# Designing a minibinder against a Hymenobacter toxin

The target is a toxin from Hymenobacter, or possibly one domain of it.

Target sequence: MPSAVPPLREVAEYLREFKDKLQFFGFIIVDRDKNSSKTLLKLGINGDNVRSCLRELEPTDYFQGPTPNEQAGNPPVWVFGRELRGHEIYIKVHLGRPSRSVICISFHLAEHSITYPLKRKPHSLPPTDDSA

Starting minibinder sequence: MTEKQRALRAIDDESFGRFREIRKEFPGLPEDVRWQILNALKAERDALKAVVRQYYGSSPDDEQ

Here is the predicted structure of the unmutated complex.
């Protein structure tokens, strides 16, 4: 009965707001554990590469959320996964303050499997690949 | 917050507020039209912020 996974339309609406704010105000990476900085250096990516990756997020990249922010007063946190330069990237974001940059809390190599509940499994037993 | 920072923030708030009102009033706009409106408002915002920055001098800051 209760699957905590939001409908695809709800994720799409979140990403619409996220991308509008990203385009209008940009983003800030909050590098609390420094994993994001290490990933950027290791993969040779810069802020424009991060912006492009964030701008290209789709509902099928969804992993988790919305989850209450650990910092009271901040918006709920959403987590996505996306391949970049042959590596699966863990992306944790929130909308930030009204009329301000969106916030990227994490942008780093996935340390464990990311699941994509809104994506059809391409190689599960019996099904066919009909999402292409 | 300095007077410069307050002015820059007010421009950001109003410009994005205008976009939110258009989005709310016309939720069926095609995405390319919506992006063109957003980009036009961003260009206006940037021009207004440039005037504010020129008036208060060249303090860095801000935020983009």
């Amino acid at each position: 009965m209760p699957s905590a996974v939001p409908p695809l339309r709800e994720v799409a609406e979140y990403l619409r707001e996220f991308k509008d704010k990203l385009q209008f105000f940009g983003f800030i990476i909050v590098d609390r554990d420094k994993n994001s900085s290490k990933t950027l250096l290791k993969l040779g990516i810069n802020g424009d590469n991060v912006r492009s990756c964030l701008r290209e997020l789709e509902p099928t990249d969804y992993f988790q959320g919305p989850t209450p922010n650990e910092q009271a007063g901040n918006p709920p946190v959403w987590v996505f996964g996306r391949e970049l330069r042959g590596h699966e990237i863990y992306i944790k974001v929130h909308l930030g303050r009204p009329s301000r940059s969106v916030i990227c809390i994490s942008f780093h190599l996935a340390e464990h499997s990311i699941t994509y509940p809104l994506k059809r499994k391409p190689h599960s037993l019996p099904p066919t690949d009909d999402s292409a | 917050m300095t007077e410069k920072q307050r002015a820059l923030r007010a421009i950001d708030d109003e410009s994005f507020g205008r976009f939110r009102e258009i989005r709310k009033e016309f939720p069926g706009l095609p995405e390319d039209v919506r992006w063109q409106i957003l980009n036009a408002l961003k260009a206006e915002r940037d021009a207004l912020k440039a005037v504010v920055r020129q008036y208060y001098g060249s303090s860095p800051d801000d935020e983009q």

All structures and binding effects described here are computed rather than measured, so they may be mistaken.

## Round 1

What happens on changing the binder's phenylalanine 16 to isoleucine, in helix 1? The variant comes out far behind the starting design in the prediction. Phe16 lies against the target's Asp20, Lys21, Phe24 and Phe25, whereas with Ile16 the binder cannot be placed reliably. A shorter, branched side chain probably cannot cover the surface that the flat ring does.

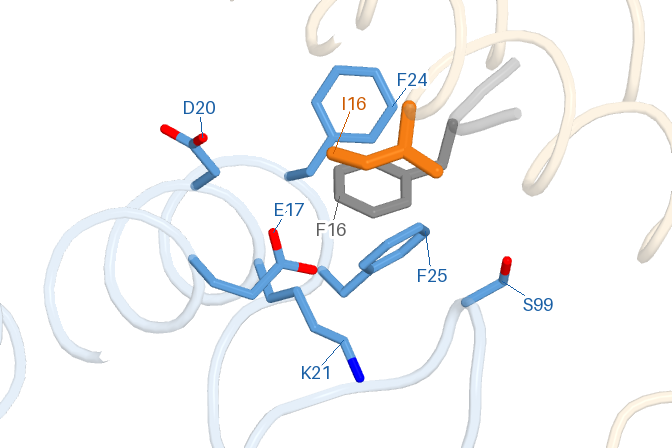
Binder phenylalanine 16 (gray) to isoleucine (orange), with target Asp20, Lys21, Phe24 and Phe25 among the residues in blue. Each close-up shows one of several predicted models, with close polar atoms joined by dashes; some don't hold up in repeat predictions, and the text doesn't count them.

## Round 2

How does the binder fare with aspartate 12 to phenylalanine, also in helix 1? It scores below the running best, still the starting design. Asp12 rests against the target's Phe25, but the new ring finds no lasting partner. The binder also loses hydrogen bonds to target Ser99 and the Gln23 backbone, and its Leu41 leaves target Phe24, suggesting a disturbance that spreads across the interface.

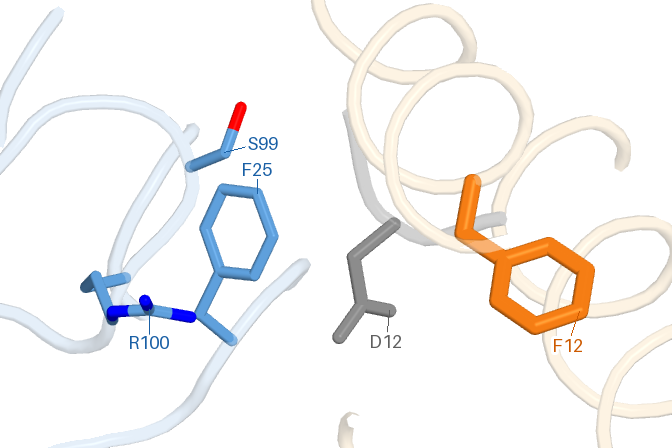
Binder aspartate 12 to phenylalanine, with target Phe25, Ser99 and Arg100.

## Round 3

What about glutamate 63 to aspartate, in the binder's tail? The prediction is essentially unchanged, and the substitution is not kept. Neither residue holds a contact with the target, so shortening the side chain while preserving its charge presumably goes unnoticed at the interface.

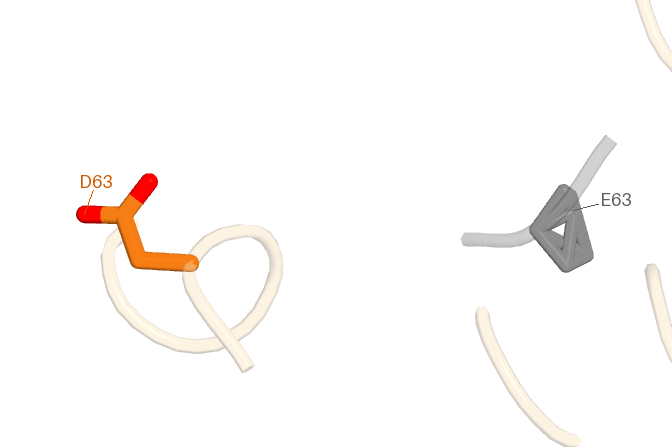
Binder glutamate 63 to aspartate, with the old binder overlaid on the new pose and no target residue near enough to draw.

## Round 4

Where does serine 15 to alanine, in helix 1, leave the binder? It finishes about level with the running best, which stays in place. Both side chains touch the target's Phe24, so the serine hydroxyl appears dispensable for this contact.

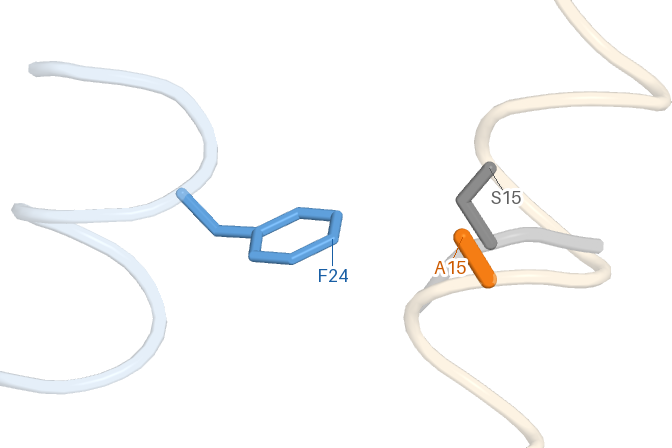
Binder serine 15 to alanine, beside target Phe24.

## Round 5

What follows from leucine 41 to proline, in the binder's helix 2? This design falls far behind in the prediction. Leu41 sits against the target's Phe24, and Pro41 does not. The hydrogen bonds from binder Asn39 and Lys42 to target Gln23 also disappear, although new contacts form elsewhere. Proline lacks the backbone hydrogen that a helix relies on, so it may distort helix 2 as well as removing a hydrophobic contact.

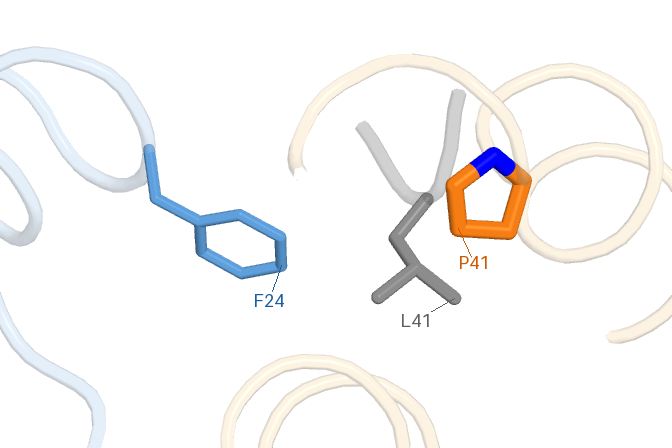
Binder leucine 41 to proline, with target Phe24.

## Round 6

What does aspartate 12 to asparagine do in the binder's helix 1? It scores below the running best. Asn12 touches the target's Phe25 just as Asp12 does, so the contacts do not explain the drop. Since the side chains are similar in size, the lost negative charge may matter, perhaps because the target's Arg100 is nearby.

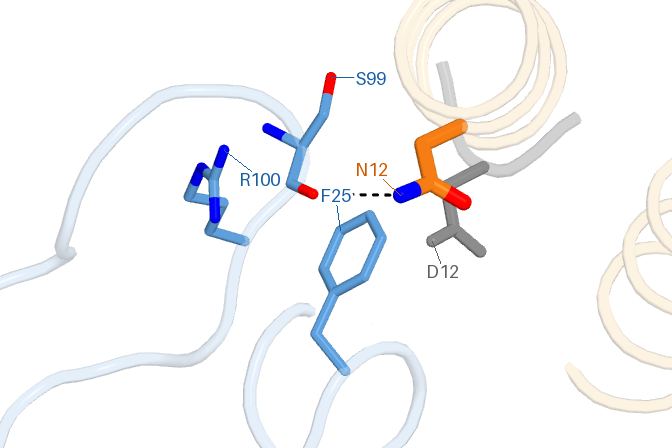
Binder aspartate 12 to asparagine, with target Phe25, Ser99 and Arg100.

## Round 7

How does asparagine 39 to phenylalanine, in the binder's helix 2, turn out? The prediction puts it behind the running best. Asn39 forms a hydrogen bond with the target's Gln23, while Phe39 makes no persistent contact. The ring has no polar group to replace that bond, which likely accounts for the decline.

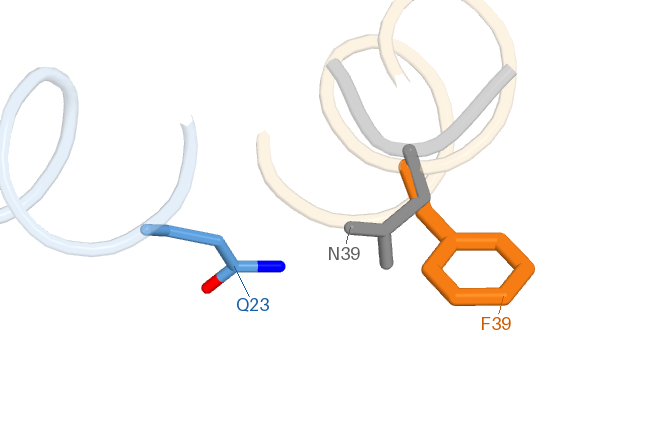
Binder asparagine 39 to phenylalanine, with target Gln23.

## Round 8

Back in the binder's helix 1, what comes of aspartate 12 to leucine? The variant scores far below the running best. Asp12 meets the target's Phe25, but with Leu12 there is no trustworthy model of the complex to inspect. Phenylalanine, asparagine and leucine all remove the negative charge and all fall behind, suggesting that the charge is useful even beside an aromatic target residue.

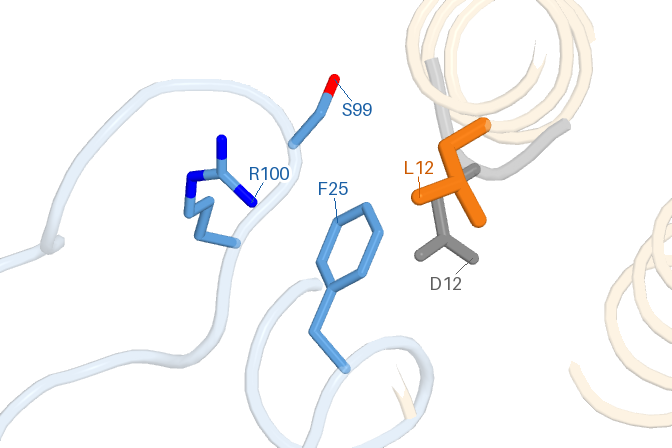
Binder aspartate 12 to leucine, with target Phe25, Ser99 and Arg100.

## Round 9

What is the effect of lysine 42 to glutamate, in the binder's helix 2? It comes out behind in the prediction. Lys42 leans on the target's Phe24 and hydrogen bonds to the backbone of target Gln23. Glu42 keeps only the contact with the ring. The likely reason is that lysine can donate a hydrogen bond to a backbone carbonyl, and charged glutamate cannot.

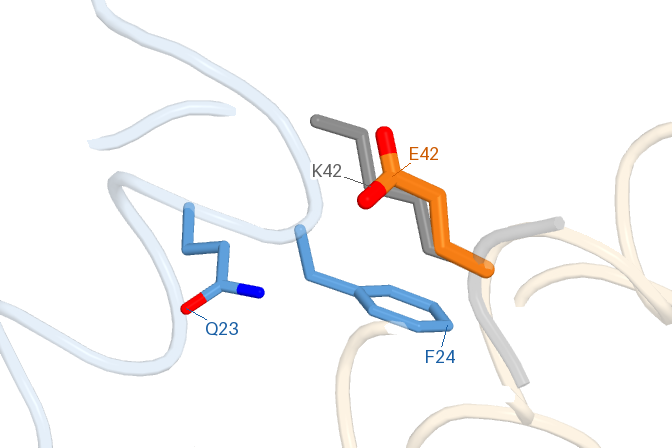
Binder lysine 42 to glutamate, with target Gln23 and Phe24.

## Round 10

How does the binder respond to aspartate 13 to glutamate, in helix 1? It scores above the starting design and becomes the running best, so Glu13 is carried forward. Asp13 has a hydrogen bond to the target's Ser99 and a salt bridge with its Arg100, yet Glu13 only grazes Ser99. These contacts do not account for the gain. One possibility is that glutamate, which favors helices more than aspartate does, steadies helix 1.

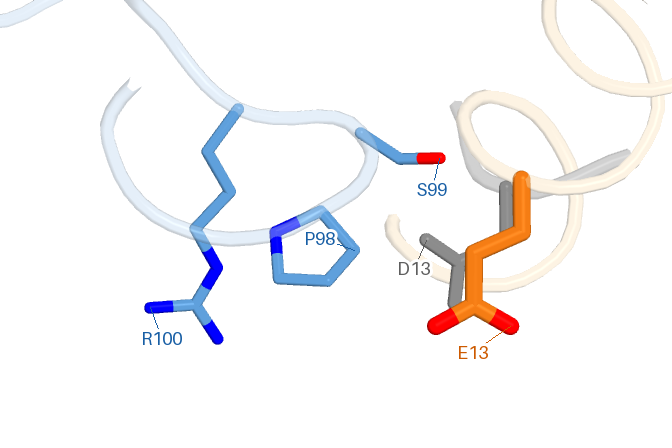
Binder aspartate 13 to glutamate, with target Pro98, Ser99 and Arg100.

## Round 11

What happens with asparagine 39 to glutamate, in the binder's helix 2? The result is roughly a tie with the running best, and Asn39 stays. Glu39 preserves the hydrogen bond to the target's Gln23, and binder Trp35 gains a backbone hydrogen bond to the same residue. Together with round 7, this suggests that position 39 needs a hydrogen bonding group more than one particular amino acid.

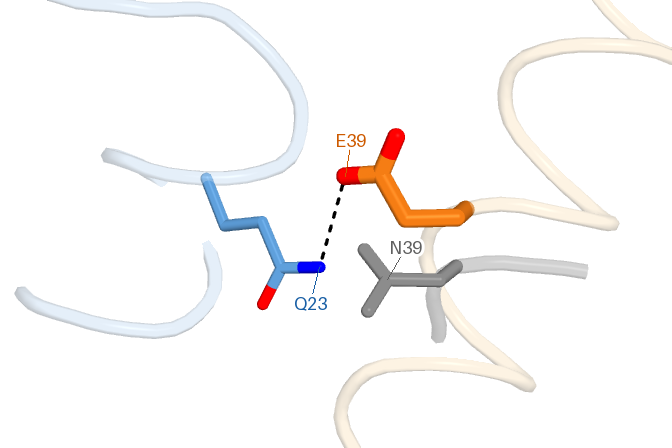
Binder asparagine 39 to glutamate, with target Gln23.

## Round 12

Where does tryptophan 35 to histidine, in the same binder helix, land? It scores about the same and is not adopted. Trp35 lies against the target's Gln23 and Arg55. The smaller His35 gives up Arg55 but stays against Gln23 and adds a backbone hydrogen bond to it, so loss and gain may cancel.

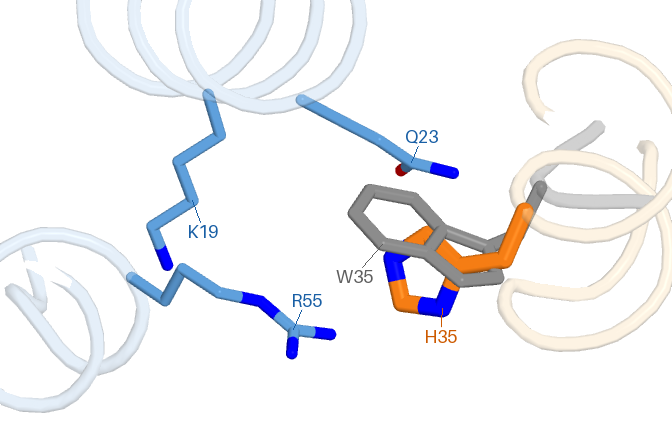
Binder tryptophan 35 to histidine, with target Lys19, Gln23 and Arg55.

## Round 13

What about leucine 29 to glutamine, in the loop between the binder's helices? This variant trails the running best in the prediction. Leu29 only brushes the target's Arg16, and Gln29 has no regular contact. So faint an interaction explains little. Leucine may instead help hold the binder's own fold together, a job less suited to a polar side chain.

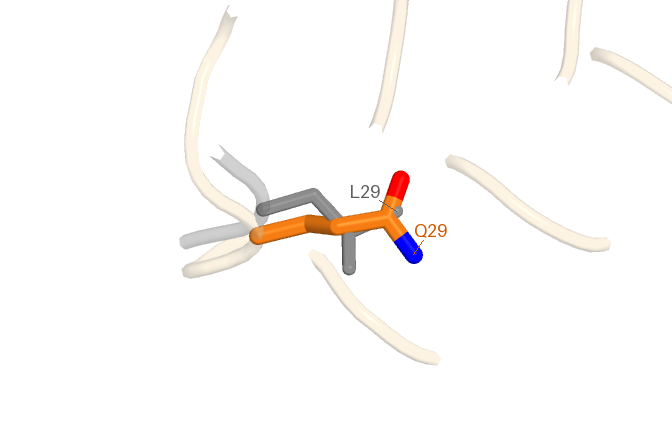
Binder leucine 29 to glutamine, with no target residue close enough to show.

## Round 14

How does arginine 45 to tryptophan, in the binder's helix 2, compare? It scores far below the running best. Arg45 both lies along the target's Phe24 and hydrogen bonds to its backbone. With Trp45, no dependable binding arrangement emerges. A rigid, bulky ring probably cannot reproduce arginine's combination of a flexible stem and a polar tip.

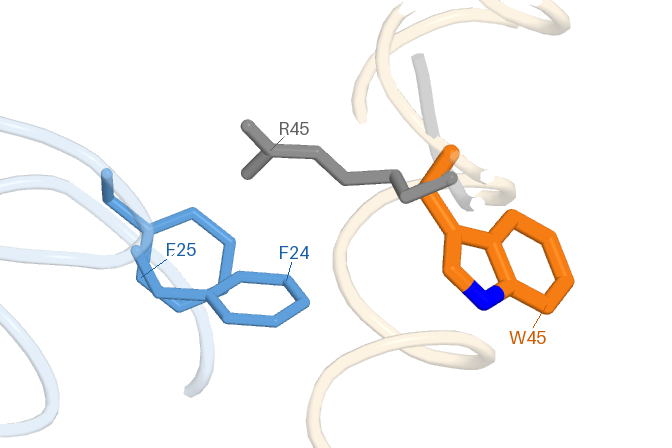
Binder arginine 45 to tryptophan, with target Phe24 and Phe25.

## Round 15

What results from phenylalanine 16 to arginine, in the binder's helix 1? The design ends up far behind in the prediction. The new arginine retains target Phe25 but leaves Asp20, Lys21 and Phe24 for the target's Ser99 and Arg100, bringing positive charges close together. Binder Phe19 takes over the contacts with target Lys21 and Phe24, which suggests a shifted pose. As in round 1, losing the aromatic ring seems costly, and repulsion may add to the cost here.

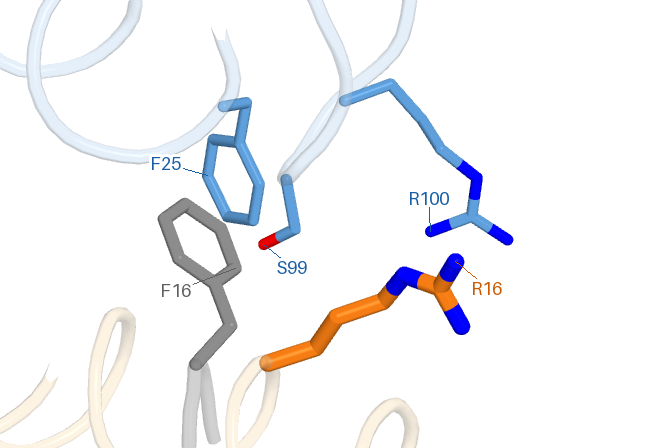
Binder phenylalanine 16 to arginine, with the old binder overlaid on the new pose and target Phe25, Ser99 and Arg100 drawn.

## Round 16

What does arginine 34 to aspartate do in the binder's helix 2? It comes out ahead in the prediction, and Asp34 joins Glu13 in the running best. Arg34 forms a salt bridge with the target's Asp20 but sits close to the target's positively charged Arg16. Asp34 gives up that bridge and pairs with Arg16 instead. Meanwhile, binder Arg23 loses its salt bridge with target Glu17 and settles against target Arg16. Turning repulsion into attraction at position 34 appears to outweigh these costs.

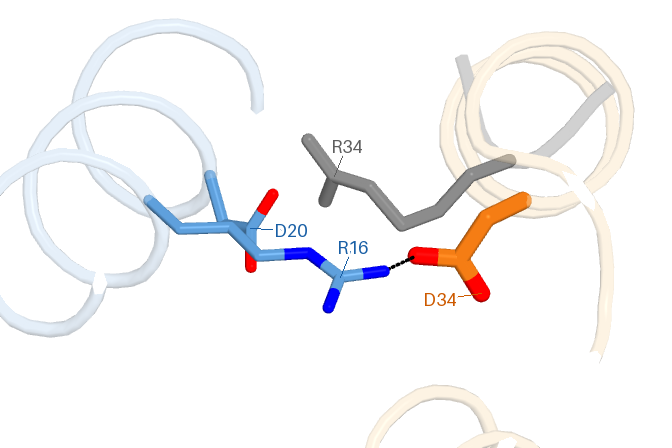
Binder arginine 34 to aspartate, with target Arg16 and Asp20.

## Round 17

How does phenylalanine 16 to tyrosine fare in the binder's helix 1? It draws about level with the running best, so Phe16 remains. Tyr16 covers the same target residues: Asp20, Lys21, Phe24 and Phe25. Set beside isoleucine and arginine, this points to the aromatic ring as the important feature, with room for a hydroxyl but no evident benefit from it.

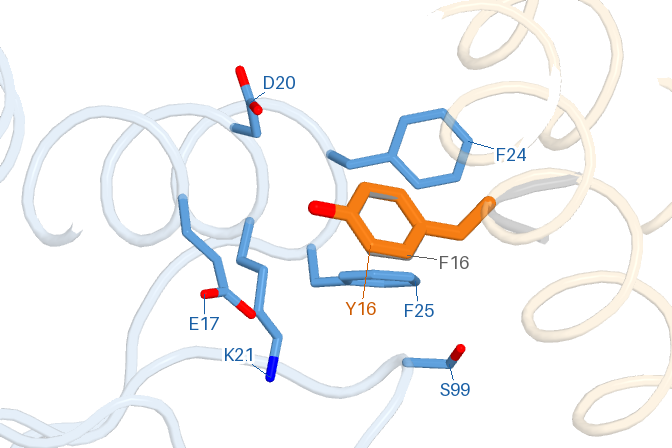
Binder phenylalanine 16 to tyrosine, with target Asp20, Lys21, Phe24 and Phe25.

## Round 18

What comes of glutamate 25 to arginine, late in the binder's helix 1? The variant scores below the running best. Neither side chain engages the target consistently, so direct contacts offer no explanation. Reversing the charge might upset interactions within the binder or weaken its longer-range attraction to the target's basic residues.

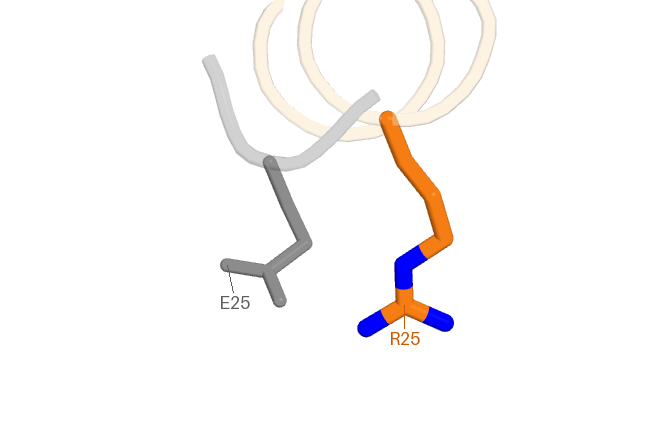
Binder glutamate 25 to arginine, with no target residue within drawing distance.

## Round 19

What is the effect of leucine 41 to isoleucine, in the binder's helix 2? The prediction hardly moves, and Leu41 is retained. Both side chains meet the target's Phe24, while binder Lys42 trades its hydrogen bond to the target's Gln23 backbone for simple contact with that residue. Unlike proline, isoleucine presumably supplies a hydrophobic surface while leaving the helix intact.

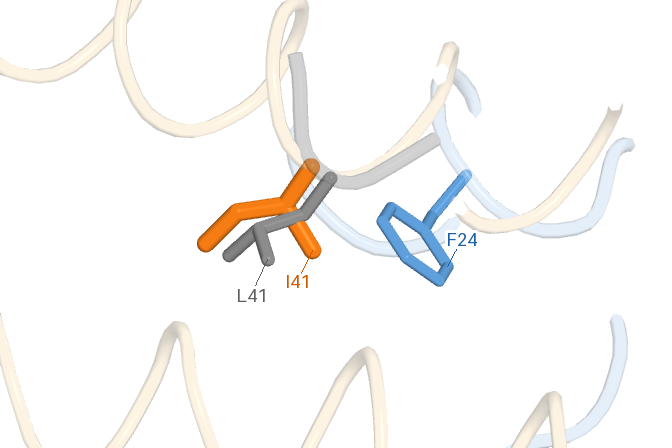
Binder leucine 41 to isoleucine, beside target Phe24.

## What this target wants from a binder

The best design overall carries aspartate 13 to glutamate and arginine 34 to aspartate. It comes out far ahead of the starting design in the prediction, and its interface is modelled with confidence.

Final sequence: MTEKQRALRAIDEESFGRFREIRKEFPGLPEDVDWQILNALKAERDALKAVVRQYYGSSPDDEQ

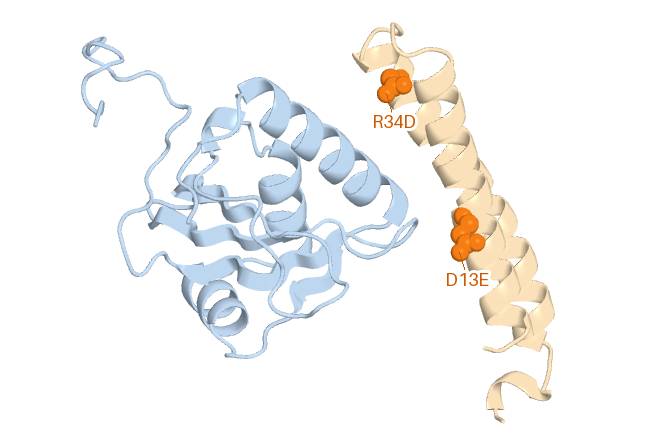
The whole final complex, with the target in pale blue, the binder in pale orange and the substituted side chains Glu13 and Asp34 as orange spheres.

The predictions favor a binder whose two helices gather around the target's Phe24, using Ser15, Phe16, Leu38, Leu41, Lys42 and Arg45. Binder position 16 does best with an aromatic ring, either phenylalanine or tyrosine. Position 41 accepts leucine or isoleucine, and position 15 accepts serine or alanine. Lys42 and Arg45 seem to suit the site because they can lie along the ring while donating hydrogen bonds to the target's backbone.

Around this center, the predictions favor a hydrogen bonding partner for target Gln23 at binder position 39, and either tryptophan or histidine at 35. They also favor acidic side chains near the target's arginines: aspartate at binder position 34, opposite Arg16, and aspartate at 12 with glutamate at 13, near Arg100. Binder Phe19 and Arg23 meet target Asp20, but like Leu38 they are never varied, so their importance is untested.

The substitutions to avoid, by these predictions, are isoleucine or arginine at binder position 16, proline at 41, tryptophan at 45, glutamate at 42, phenylalanine at 39 and uncharged replacements at 12. The binder's Glu25 and Leu29 also appear worth keeping, even though they have little or no contact with the target.